# Side-chain replacements in a nanobody directed at an ABM domain-containing protein

Target, an ABM domain-containing protein from Hyphomicrobiales: MFIAMNRFKVVKGEEAAFETVWSSRKTRLDEMNGFIAFRLLKGPEKEDHTLYSSHTTWASKEDFTAWTKSDQFRESHRNAGQPRATPMYLGHPEFEGFETVLSEANPHLPRQAAE

Starting nanobody (VHH): QVQLVESGGGLVQAGGSLRLACIASGRTDSIVITAWFRQAPGKEREFVAAILGIGDSTYYGESVKGRFTISRDNAKNTVYLQMNRLKPEDTAVYFCAAATGIGFGLYSPSYYYFWGQGTQVTVSS

A model of the two together, with the target as the first chain:
Amino acid sequence: MFIAMNRFKVVKGEEAAFETVWSSRKTRLDEMNGFIAFRLLKGPEKEDHTLYSSHTTWASKEDFTAWTKSDQFRESHRNAGQPRATPMYLGHPEFEGFETVLSEANPHLPRQAAE
Amino acid sequence: QVQLVESGGGLVQAGGSLRLACIASGRTDSIVITAWFRQAPGKEREFVAAILGIGDSTYYGESVKGRFTISRDNAKNTVYLQMNRLKPEDTAVYFCAAATGIGFGLYSPSYYYFWGQGTQVTVSS
Repeated sequence: MFIAMNRFKVVKGEEAAFETVWSSRKTRLDEMNGFIAFRLLKGPEKEDHTLYSSHTTWASKEDFTAWTKSDQFRESHRNAGQPRATPMYLGHPEFEGFETVLSEANPHLPRQAAE
Repeated sequence: QVQLVESGGGLVQAGGSLRLACIASGRTDSIVITAWFRQAPGKEREFVAAILGIGDSTYYGESVKGRFTISRDNAKNTVYLQMNRLKPEDTAVYFCAAATGIGFGLYSPSYYYFWGQGTQVTVSS
């Protein structure tokens, strides 16, 4: 299992607008082999920003890499909106990729409760 | 914290080839994507090519697809642009750019945080 994250330092006051951008986008991730789940995570609030992360879970790193070569990826990244004078986040997103090396689940919980 | 230096530009006749290099220094482990842009006089910066640090994923502008190849050598912290079958309309300043995330705007100059100073490519007829 591979986890890909992009972290964003969202400007205070822009949280709702930032969340709306993500909730309204068509990513076509559900068409990708090995795609498991997407989550937009709201993290700690800091002095000048609120930390967010996009979080995708993949069956394998190879499935993630295949997505980056796909037409779905190219389409969603080809038509980026025109730059705004004031972006919703400070600096630039930071990407981290993680391969799962240990996985444990509660055997007493239904799978849908763990989601 | 990341510095980019381009090399390999110059004067070449139409139909010829050049290889540009972009050498990264500093916090290079934070780079996730490296791209080439070009700017002709009086025009906006045009996306040329990009390569992801994860896997071998490459992306090309329509005007260079099939003629240009982007590649990387992680041991040298270097990204190359091989430019074949050059045309006079390829004449421009070529800029190397880098970013630390994968987002929706990788074809746009505003997506990239780190920039080189550029290298001139001139293709004579």

The site comprised target helix residues, including Trp22, Phe64, Thr68, Phe73 and His77, the strand residues Asn6, Phe8, Glu94 and Phe95, and adjoining loops. The binder met it mainly through its CDR2 and CDR3 loops. Numbering is sequential along each chain and follows no antibody scheme. All structures and binding effects described here were computed, not measured.

## Ile54Leu and Tyr59Trp

In CDR2, Ile54 lay against target Lys61, Phe64 and Phe95, while Tyr59 touched target Thr68, Phe73 and Arg74 and hydrogen-bonded to the Thr68 backbone. With Ile54Leu and Tyr59Trp installed, the nanobody was predicted to be a far inferior binder. No reliable pose emerged, so contacts could not explain the loss.

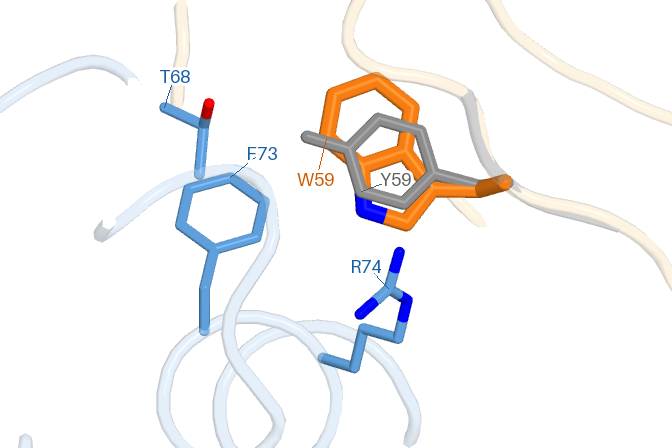
Tyr59Trp overlaid on the earlier pose, with the old side chain gray, the new one orange, and target Thr68, Phe73 and Arg74 blue. The close-ups each come from a single predicted structure, whose polar contacts are dashed; only those that persist from model to model count as bonds in the text.

## Ile102Asp

Ile102 in CDR3 rested on target Phe73 and Phe95, its backbone hydrogen-bonded to target Asn6. The prediction was that Ile102Asp weakened binding. Aspartate kept the backbone bond and added a hydrogen bond to target His77, but left both aromatic rings. A charged group probably suited this hydrophobic patch poorly.

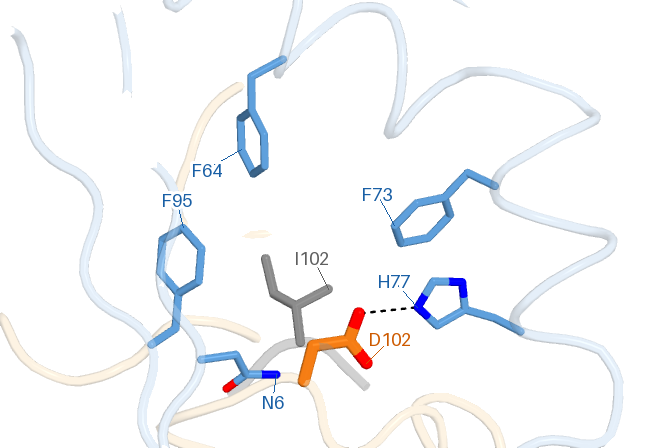
Ile102Asp with target Asn6, Phe73, His77 and Phe95.

## Ile54Lys and Gly101Leu

Binder Ile54 contacted target Lys61, Phe64 and Phe95, and Gly101 in CDR3 shared a backbone hydrogen bond with target Pro93. Modelled engagement of the target by the Ile54Lys/Gly101Leu variant waned sharply. It could not be placed with confidence. Lysine may have been unwelcome beside aromatic rings and another positive charge, but its effect was not isolated.

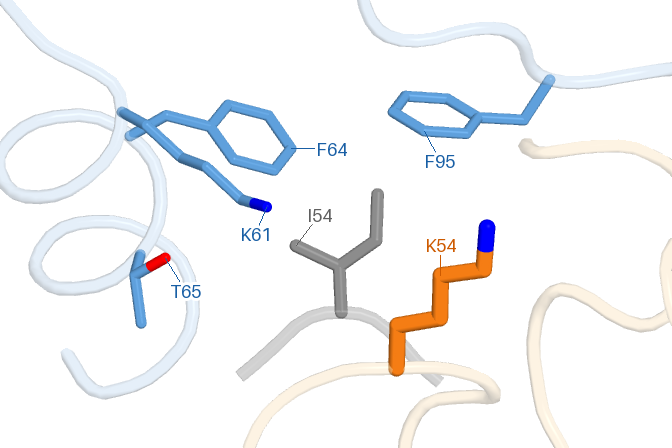
Ile54Lys overlaid on the earlier pose, with target Lys61, Phe64 and Phe95.

## Leu52Phe and Ile102Phe

Leu52 in CDR2 touched target Thr68, and binder Ile102 lay on target Phe73 and Phe95. Together, Leu52Phe and Ile102Phe rendered the nanobody much less potent in predicted binding. No dependable complex resulted. Both replacements preserved hydrophobicity, suggesting a problem of size or shape at one or both positions.

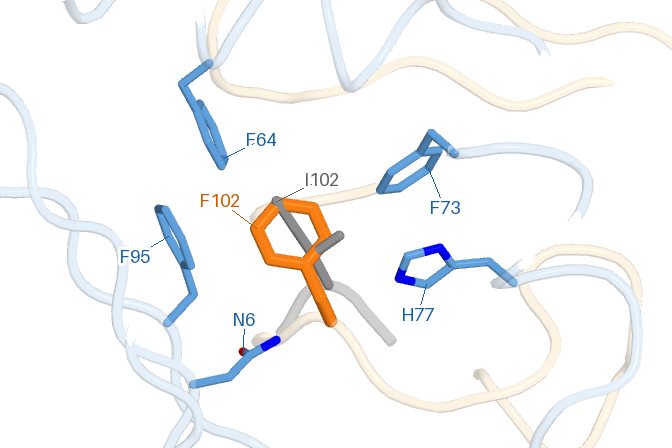
Ile102Phe with target Phe64, Phe73 and Phe95.

## Ser57Thr and Thr100Asn

Ser57 in CDR2 hydrogen-bonded to target Thr68 and touched Lys69; Thr100 in CDR3 bonded to the target backbone at Pro93 and Phe95. With the running best as the baseline, Ser57Thr plus Thr100Asn greatly lowered computed affinity. The pose was uncertain, leaving the cost of these modest chemical changes unexplained.

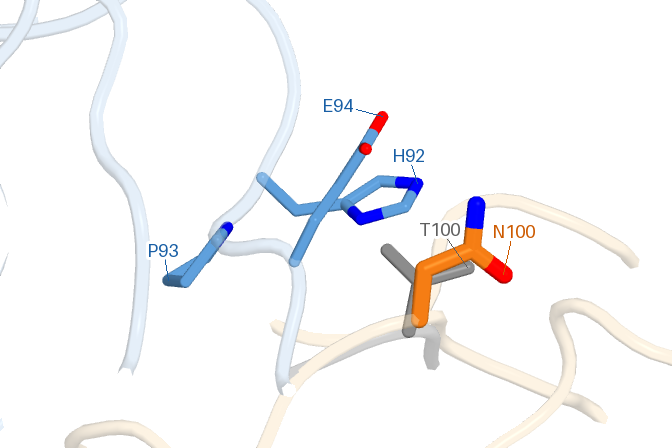
Thr100Asn with target His92, Pro93 and Glu94.

## Tyr111Gly and Tyr113Ser

In CDR3, Tyr111 grazed target His92 and Tyr113 rested against it. In silico, the affinity of the Tyr111Gly/Tyr113Ser variant was about on par with the running best. Gly111 made no lasting contact, whereas Ser113 touched target His92 and hydrogen-bonded to it. Neither tyrosine ring appeared essential, but the pair was not carried forward.

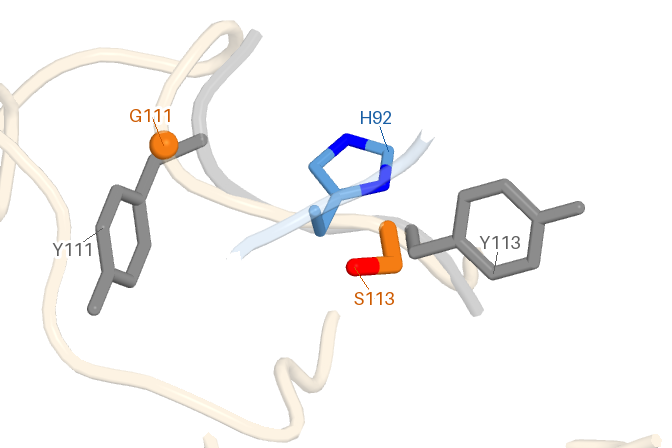
Tyr111Gly and Tyr113Ser with target His92.

## Tyr59Leu

Binder Tyr59 spanned target Thr68, Phe73 and Arg74, bonding to the Thr68 backbone. With Tyr59Leu installed, the nanobody was expected to be an inferior binder. Leucine reached only Phe73, and binder Thr58 lost its backbone bond to target Arg74, which now lay near the like-charged binder Lys65. The shorter side chain apparently supplied neither the reach nor the polarity of tyrosine.

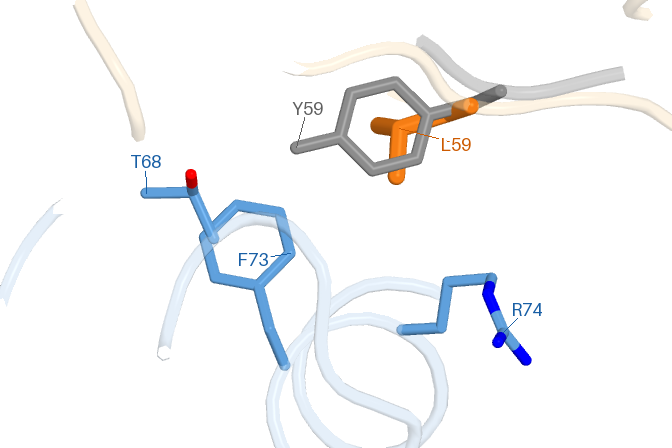
Tyr59Leu with target Thr68, Phe73 and Arg74.

## Tyr107Arg and Tyr113Phe

In CDR3, Tyr107 lay against target His77 and Arg78, and Tyr113 against target His92. The calculation indicated that Tyr107Arg with Tyr113Phe weakened binding severely. No trustworthy pose was obtained. Repulsion between the new arginine and target Arg78 was a plausible cause, although the replacements were not separated.

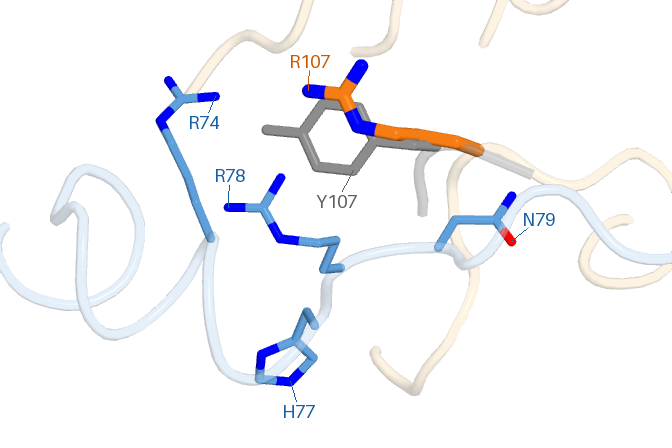
Tyr107Arg with target Arg74, His77 and Arg78.

## Tyr59Phe

Tyr59Phe removed only the hydroxyl from the binder residue that touched target Thr68, Phe73 and Arg74. Predicted engagement of the target waned. The ring still met Phe73 and Arg74, but contact with Thr68, including the hydrogen bond, disappeared. Leucine had lost that bond too, suggesting that the hydroxyl helped anchor CDR2.

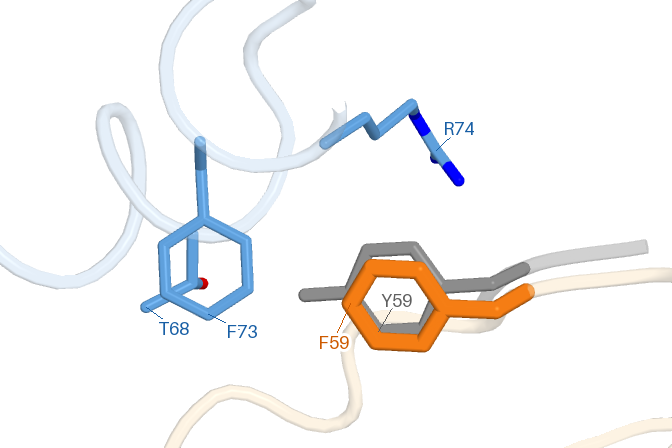
Tyr59Phe with target Thr68, Phe73 and Arg74.

## Gly101Ile and Ser110Arg

In CDR3, Gly101 offered only a backbone bond to target Pro93, and Ser110 scarcely reached target His92. Gly101Ile and Ser110Arg rendered the nanobody more potent in modelled binding, and this variant became the running best.

Ile101 exchanged the backbone bond for packing against target Asn6, Phe8, Pro93 and Glu94. Arg110 lay along target Gln82, Pro83 and Ala85 and hydrogen-bonded to the Pro83 backbone. Binder Thr100 also gained a bond to target His92, and binder Ile102 reached target Phe64. The larger side chains probably covered unused surface, although neither could be credited alone.

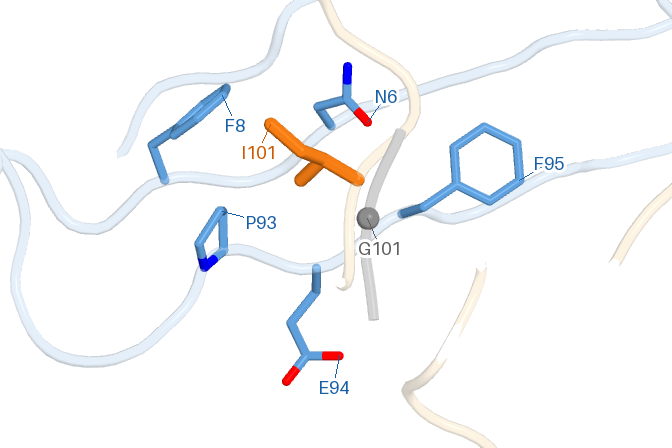
Gly101Ile with target Asn6, Phe8, Pro93 and Glu94.

## Ile102Asn and Arg110Leu

Binder Ile102 now sat among target Phe64, Phe73 and Phe95, while binder Arg110 held the target loop around Pro83. Against the running best, Ile102Asn with Arg110Leu lowered predicted affinity steeply. The binding geometry was unresolved. A polar residue in the aromatic patch may have contributed, as inferred for aspartate, and so may the loss of arginine.

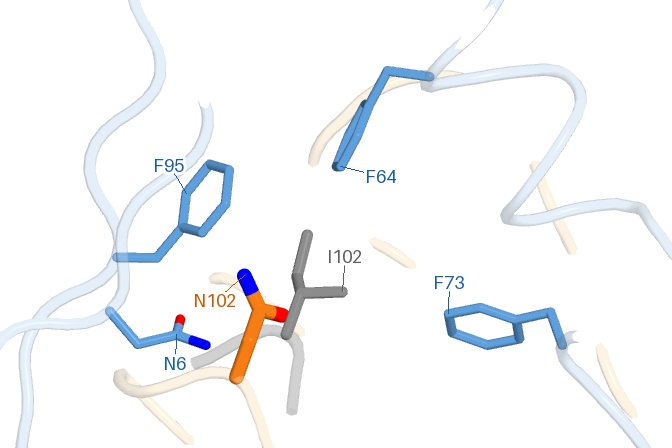
Ile102Asn overlaid on the earlier pose, with target Phe64, Phe73 and Phe95.

## Arg110Pro and Phe114His

In CDR3, Arg110 contacted target Gln82, Pro83 and Ala85, and Phe114 touched target His92. The computed affinity of the Arg110Pro/Phe114His variant fell far below that of the running best. Pro110 retained only Pro83, and His114 merely brushed His92. Backbone bonds from binder Gly105 and Leu106 to target His77, and from binder Thr58 to target Arg74, also vanished, suggesting a disturbance well beyond the replaced residues.

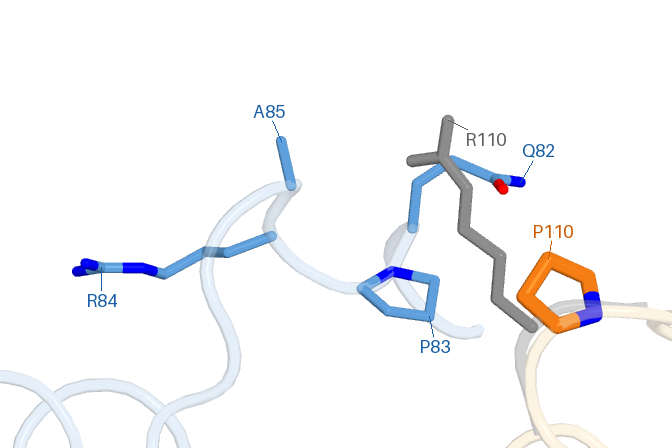
Arg110Pro with target Gln82, Pro83, Arg84 and Ala85.

## Thr34Met and Ile101Trp

Thr34 in CDR1 had no persistent target contact, whereas binder Ile101 met target Asn6, Phe8, Pro93 and Glu94. With Thr34Met and Ile101Trp installed, the nanobody was predicted to be a superior binder, and both were carried forward. Met34 likewise made no stable contact, and Trp101 kept the isoleucine's partners except Glu94. The broad indole may have fitted that surface better, but the contacts did not explain the gain, and an indirect effect of methionine remained possible.

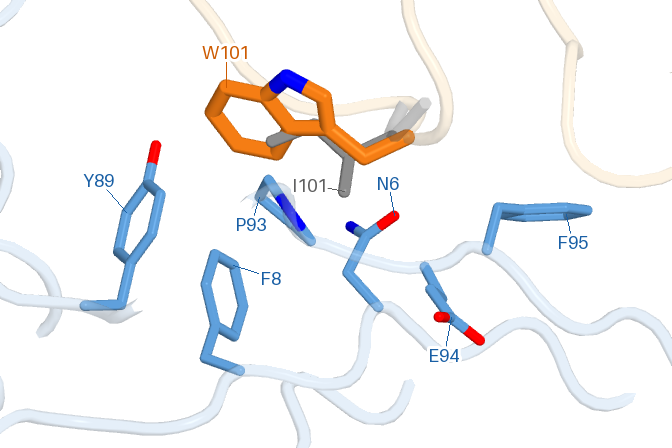
Ile101Trp with target Asn6, Phe8, Pro93 and Glu94.

## Ser57Asn and Gly105Thr

Binder Ser57 hydrogen-bonded to target Thr68, and the backbone of Gly105 in CDR3 bonded to target His77. The expectation from modelling was that Ser57Asn with Gly105Thr greatly weakened binding. Yet both bonds survived, Asn57 touched target Lys69, and Thr105 reached target Ala80 and Pro83 and bonded to the His77 backbone. These contacts did not account for the decline; strain from replacing a loop glycine was one possibility.

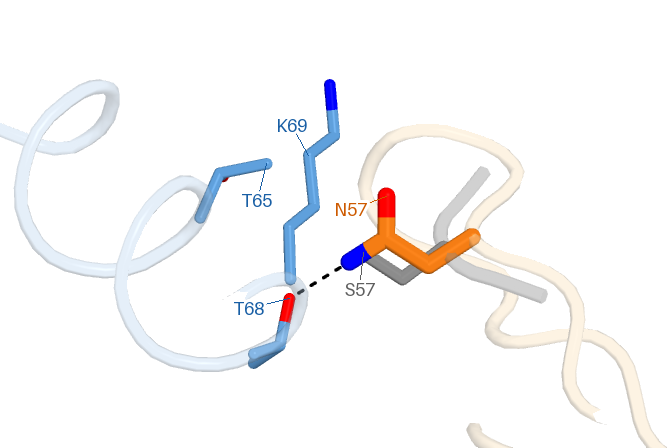
Ser57Asn with target Thr65, Thr68 and Lys69.

## Gly103Asn and Tyr107Gln

In CDR3, the Gly103 backbone bonded to target His77, and Tyr107 covered target His77 and Arg78. Computed engagement by the Gly103Asn/Tyr107Gln variant dropped sharply. Asn103 had no consistent contact, and Gln107 only skimmed His77. Binder Gly105 and Leu106 lost their bonds to target His77, as did binder Arg110 to target Pro83. The loop's shape probably depended on the glycine, the tyrosine or both.

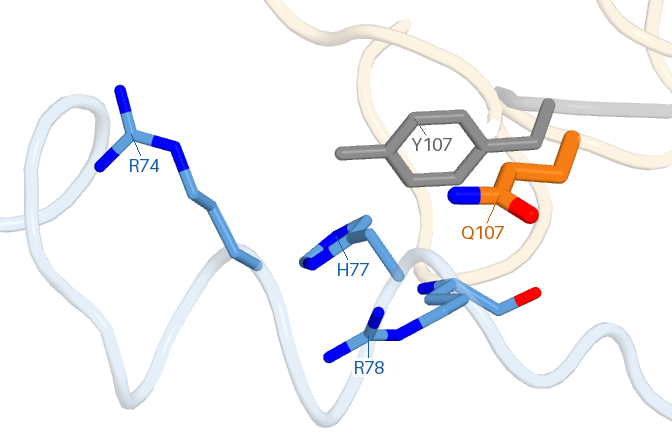
Tyr107Gln with target Arg74, His77 and Arg78.

## Ser57Thr and Arg110Ser

Binder Ser57 bonded to target Thr68, while binder Arg110 bonded to the target Pro83 backbone and touched Ala85. Ser57Thr and Arg110Ser rendered the nanobody less potent in predicted binding. Thr57 kept its hydrogen bond but shifted its packing to target Lys69, and Ser110 retained only packing against target Pro83. Serine was probably too short to span that loop, although threonine may have shared the cost.

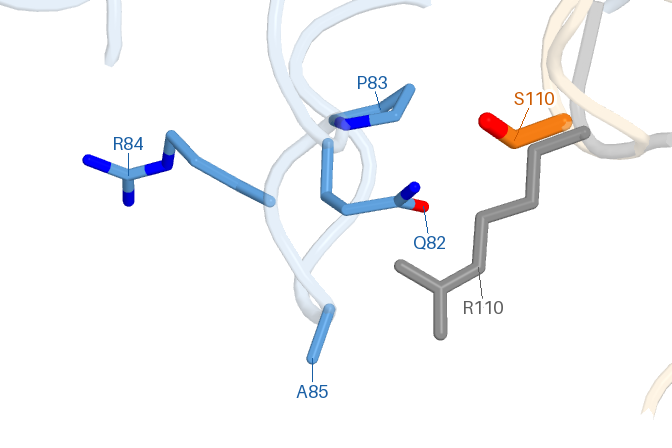
Arg110Ser with target Gln82, Pro83 and Ala85.

## Ser108Phe

Ser108 in CDR3 made only glancing contact with target Gln82 and Pro83. With the running best as the baseline, Ser108Phe raised predicted affinity, and it was retained. The ring settled against target Arg78, Gly81 and Gln82. Binder Trp101 also reached target Trp22, and the binder Arg110 backbone bonded to target Gln82. This single replacement probably helped by filling space at the edge of the interface.

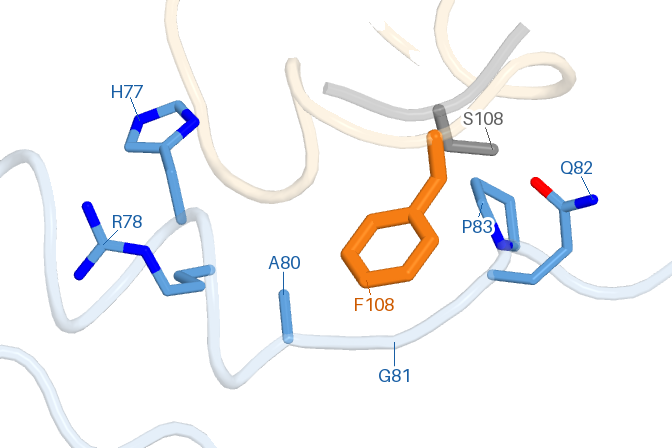
Ser108Phe with target Arg78, Gly81 and Gln82.

## Ile102Pro and Phe108Asn

Binder Ile102 occupied the target's aromatic patch and bonded through its backbone to target Asn6; binder Phe108 covered target Arg78, Gly81 and Gln82. In silico, the affinity of the Ile102Pro/Phe108Asn variant declined greatly relative to the running best. No credible pose was found. Proline restricts the backbone and lacks an amide hydrogen, while asparagine offers no ring, so either could have been responsible.

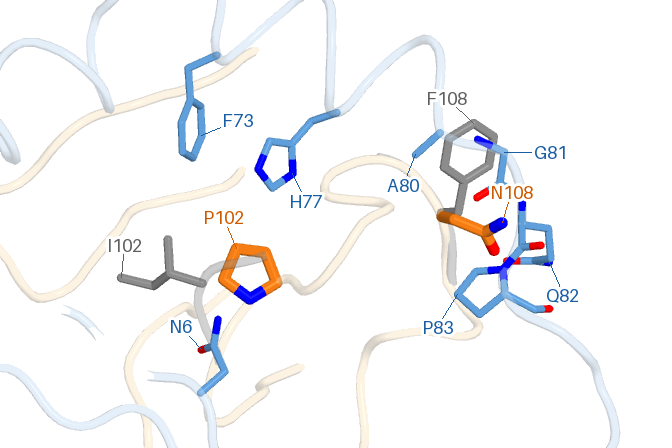
Ile102Pro and Phe108Asn overlaid on the earlier pose, with target Asn6, Phe73, Gly81 and Gln82.

## The overall best design

The best design carried Thr34Met, Gly101Trp, Ser108Phe and Ser110Arg. Its interface was modelled with confidence, and it was predicted to bind far better than the starting nanobody.

Its sequence: QVQLVESGGGLVQAGGSLRLACIASGRTDSIVIMAWFRQAPGKEREFVAAILGIGDSTYYGESVKGRFTISRDNAKNTVYLQMNRLKPEDTAVYFCAAATWIGFGLYFPRYYYFWGQGTQVTVSS

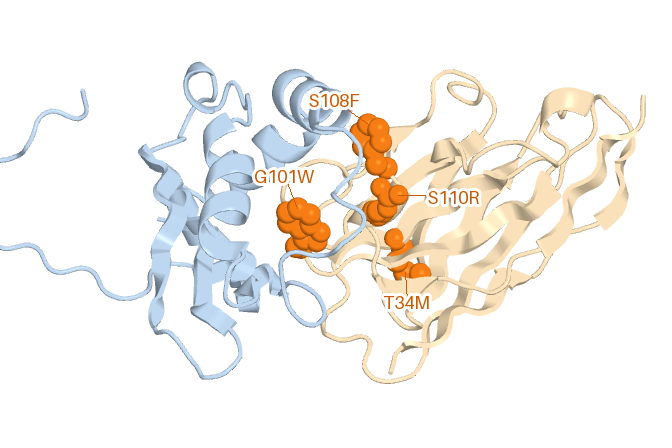
The whole complex, with the target pale blue, the binder pale orange and side chains that differ from the start as orange spheres.

The predictions favored a hydrophobic center, with isoleucine at binder position 102 against target Phe64, Phe73 and Phe95, and a bulky residue at 101 against target Phe8 and Pro93. Along the target stretch from Arg78 to Ala85, they favored phenylalanine at binder position 108 and a long, hydrogen-bonding arginine at 110. Of the gains, only that from Phe108 was isolated. In CDR2, they preferred tyrosine at 59, apparently for its hydroxyl as well as its packing.

The predictions argued against a charge at binder position 102 and against removing the hydroxyl at 59. On the weaker evidence of paired replacements, they disfavored polar, aromatic or proline residues at 102 and shorter residues at 110. The same kind of evidence supported keeping binder Leu52, Ile54, Ser57 and Thr100, together with Gly103, Gly105 and Tyr107 around target His77. Binder positions 111 and 113 tolerated small residues.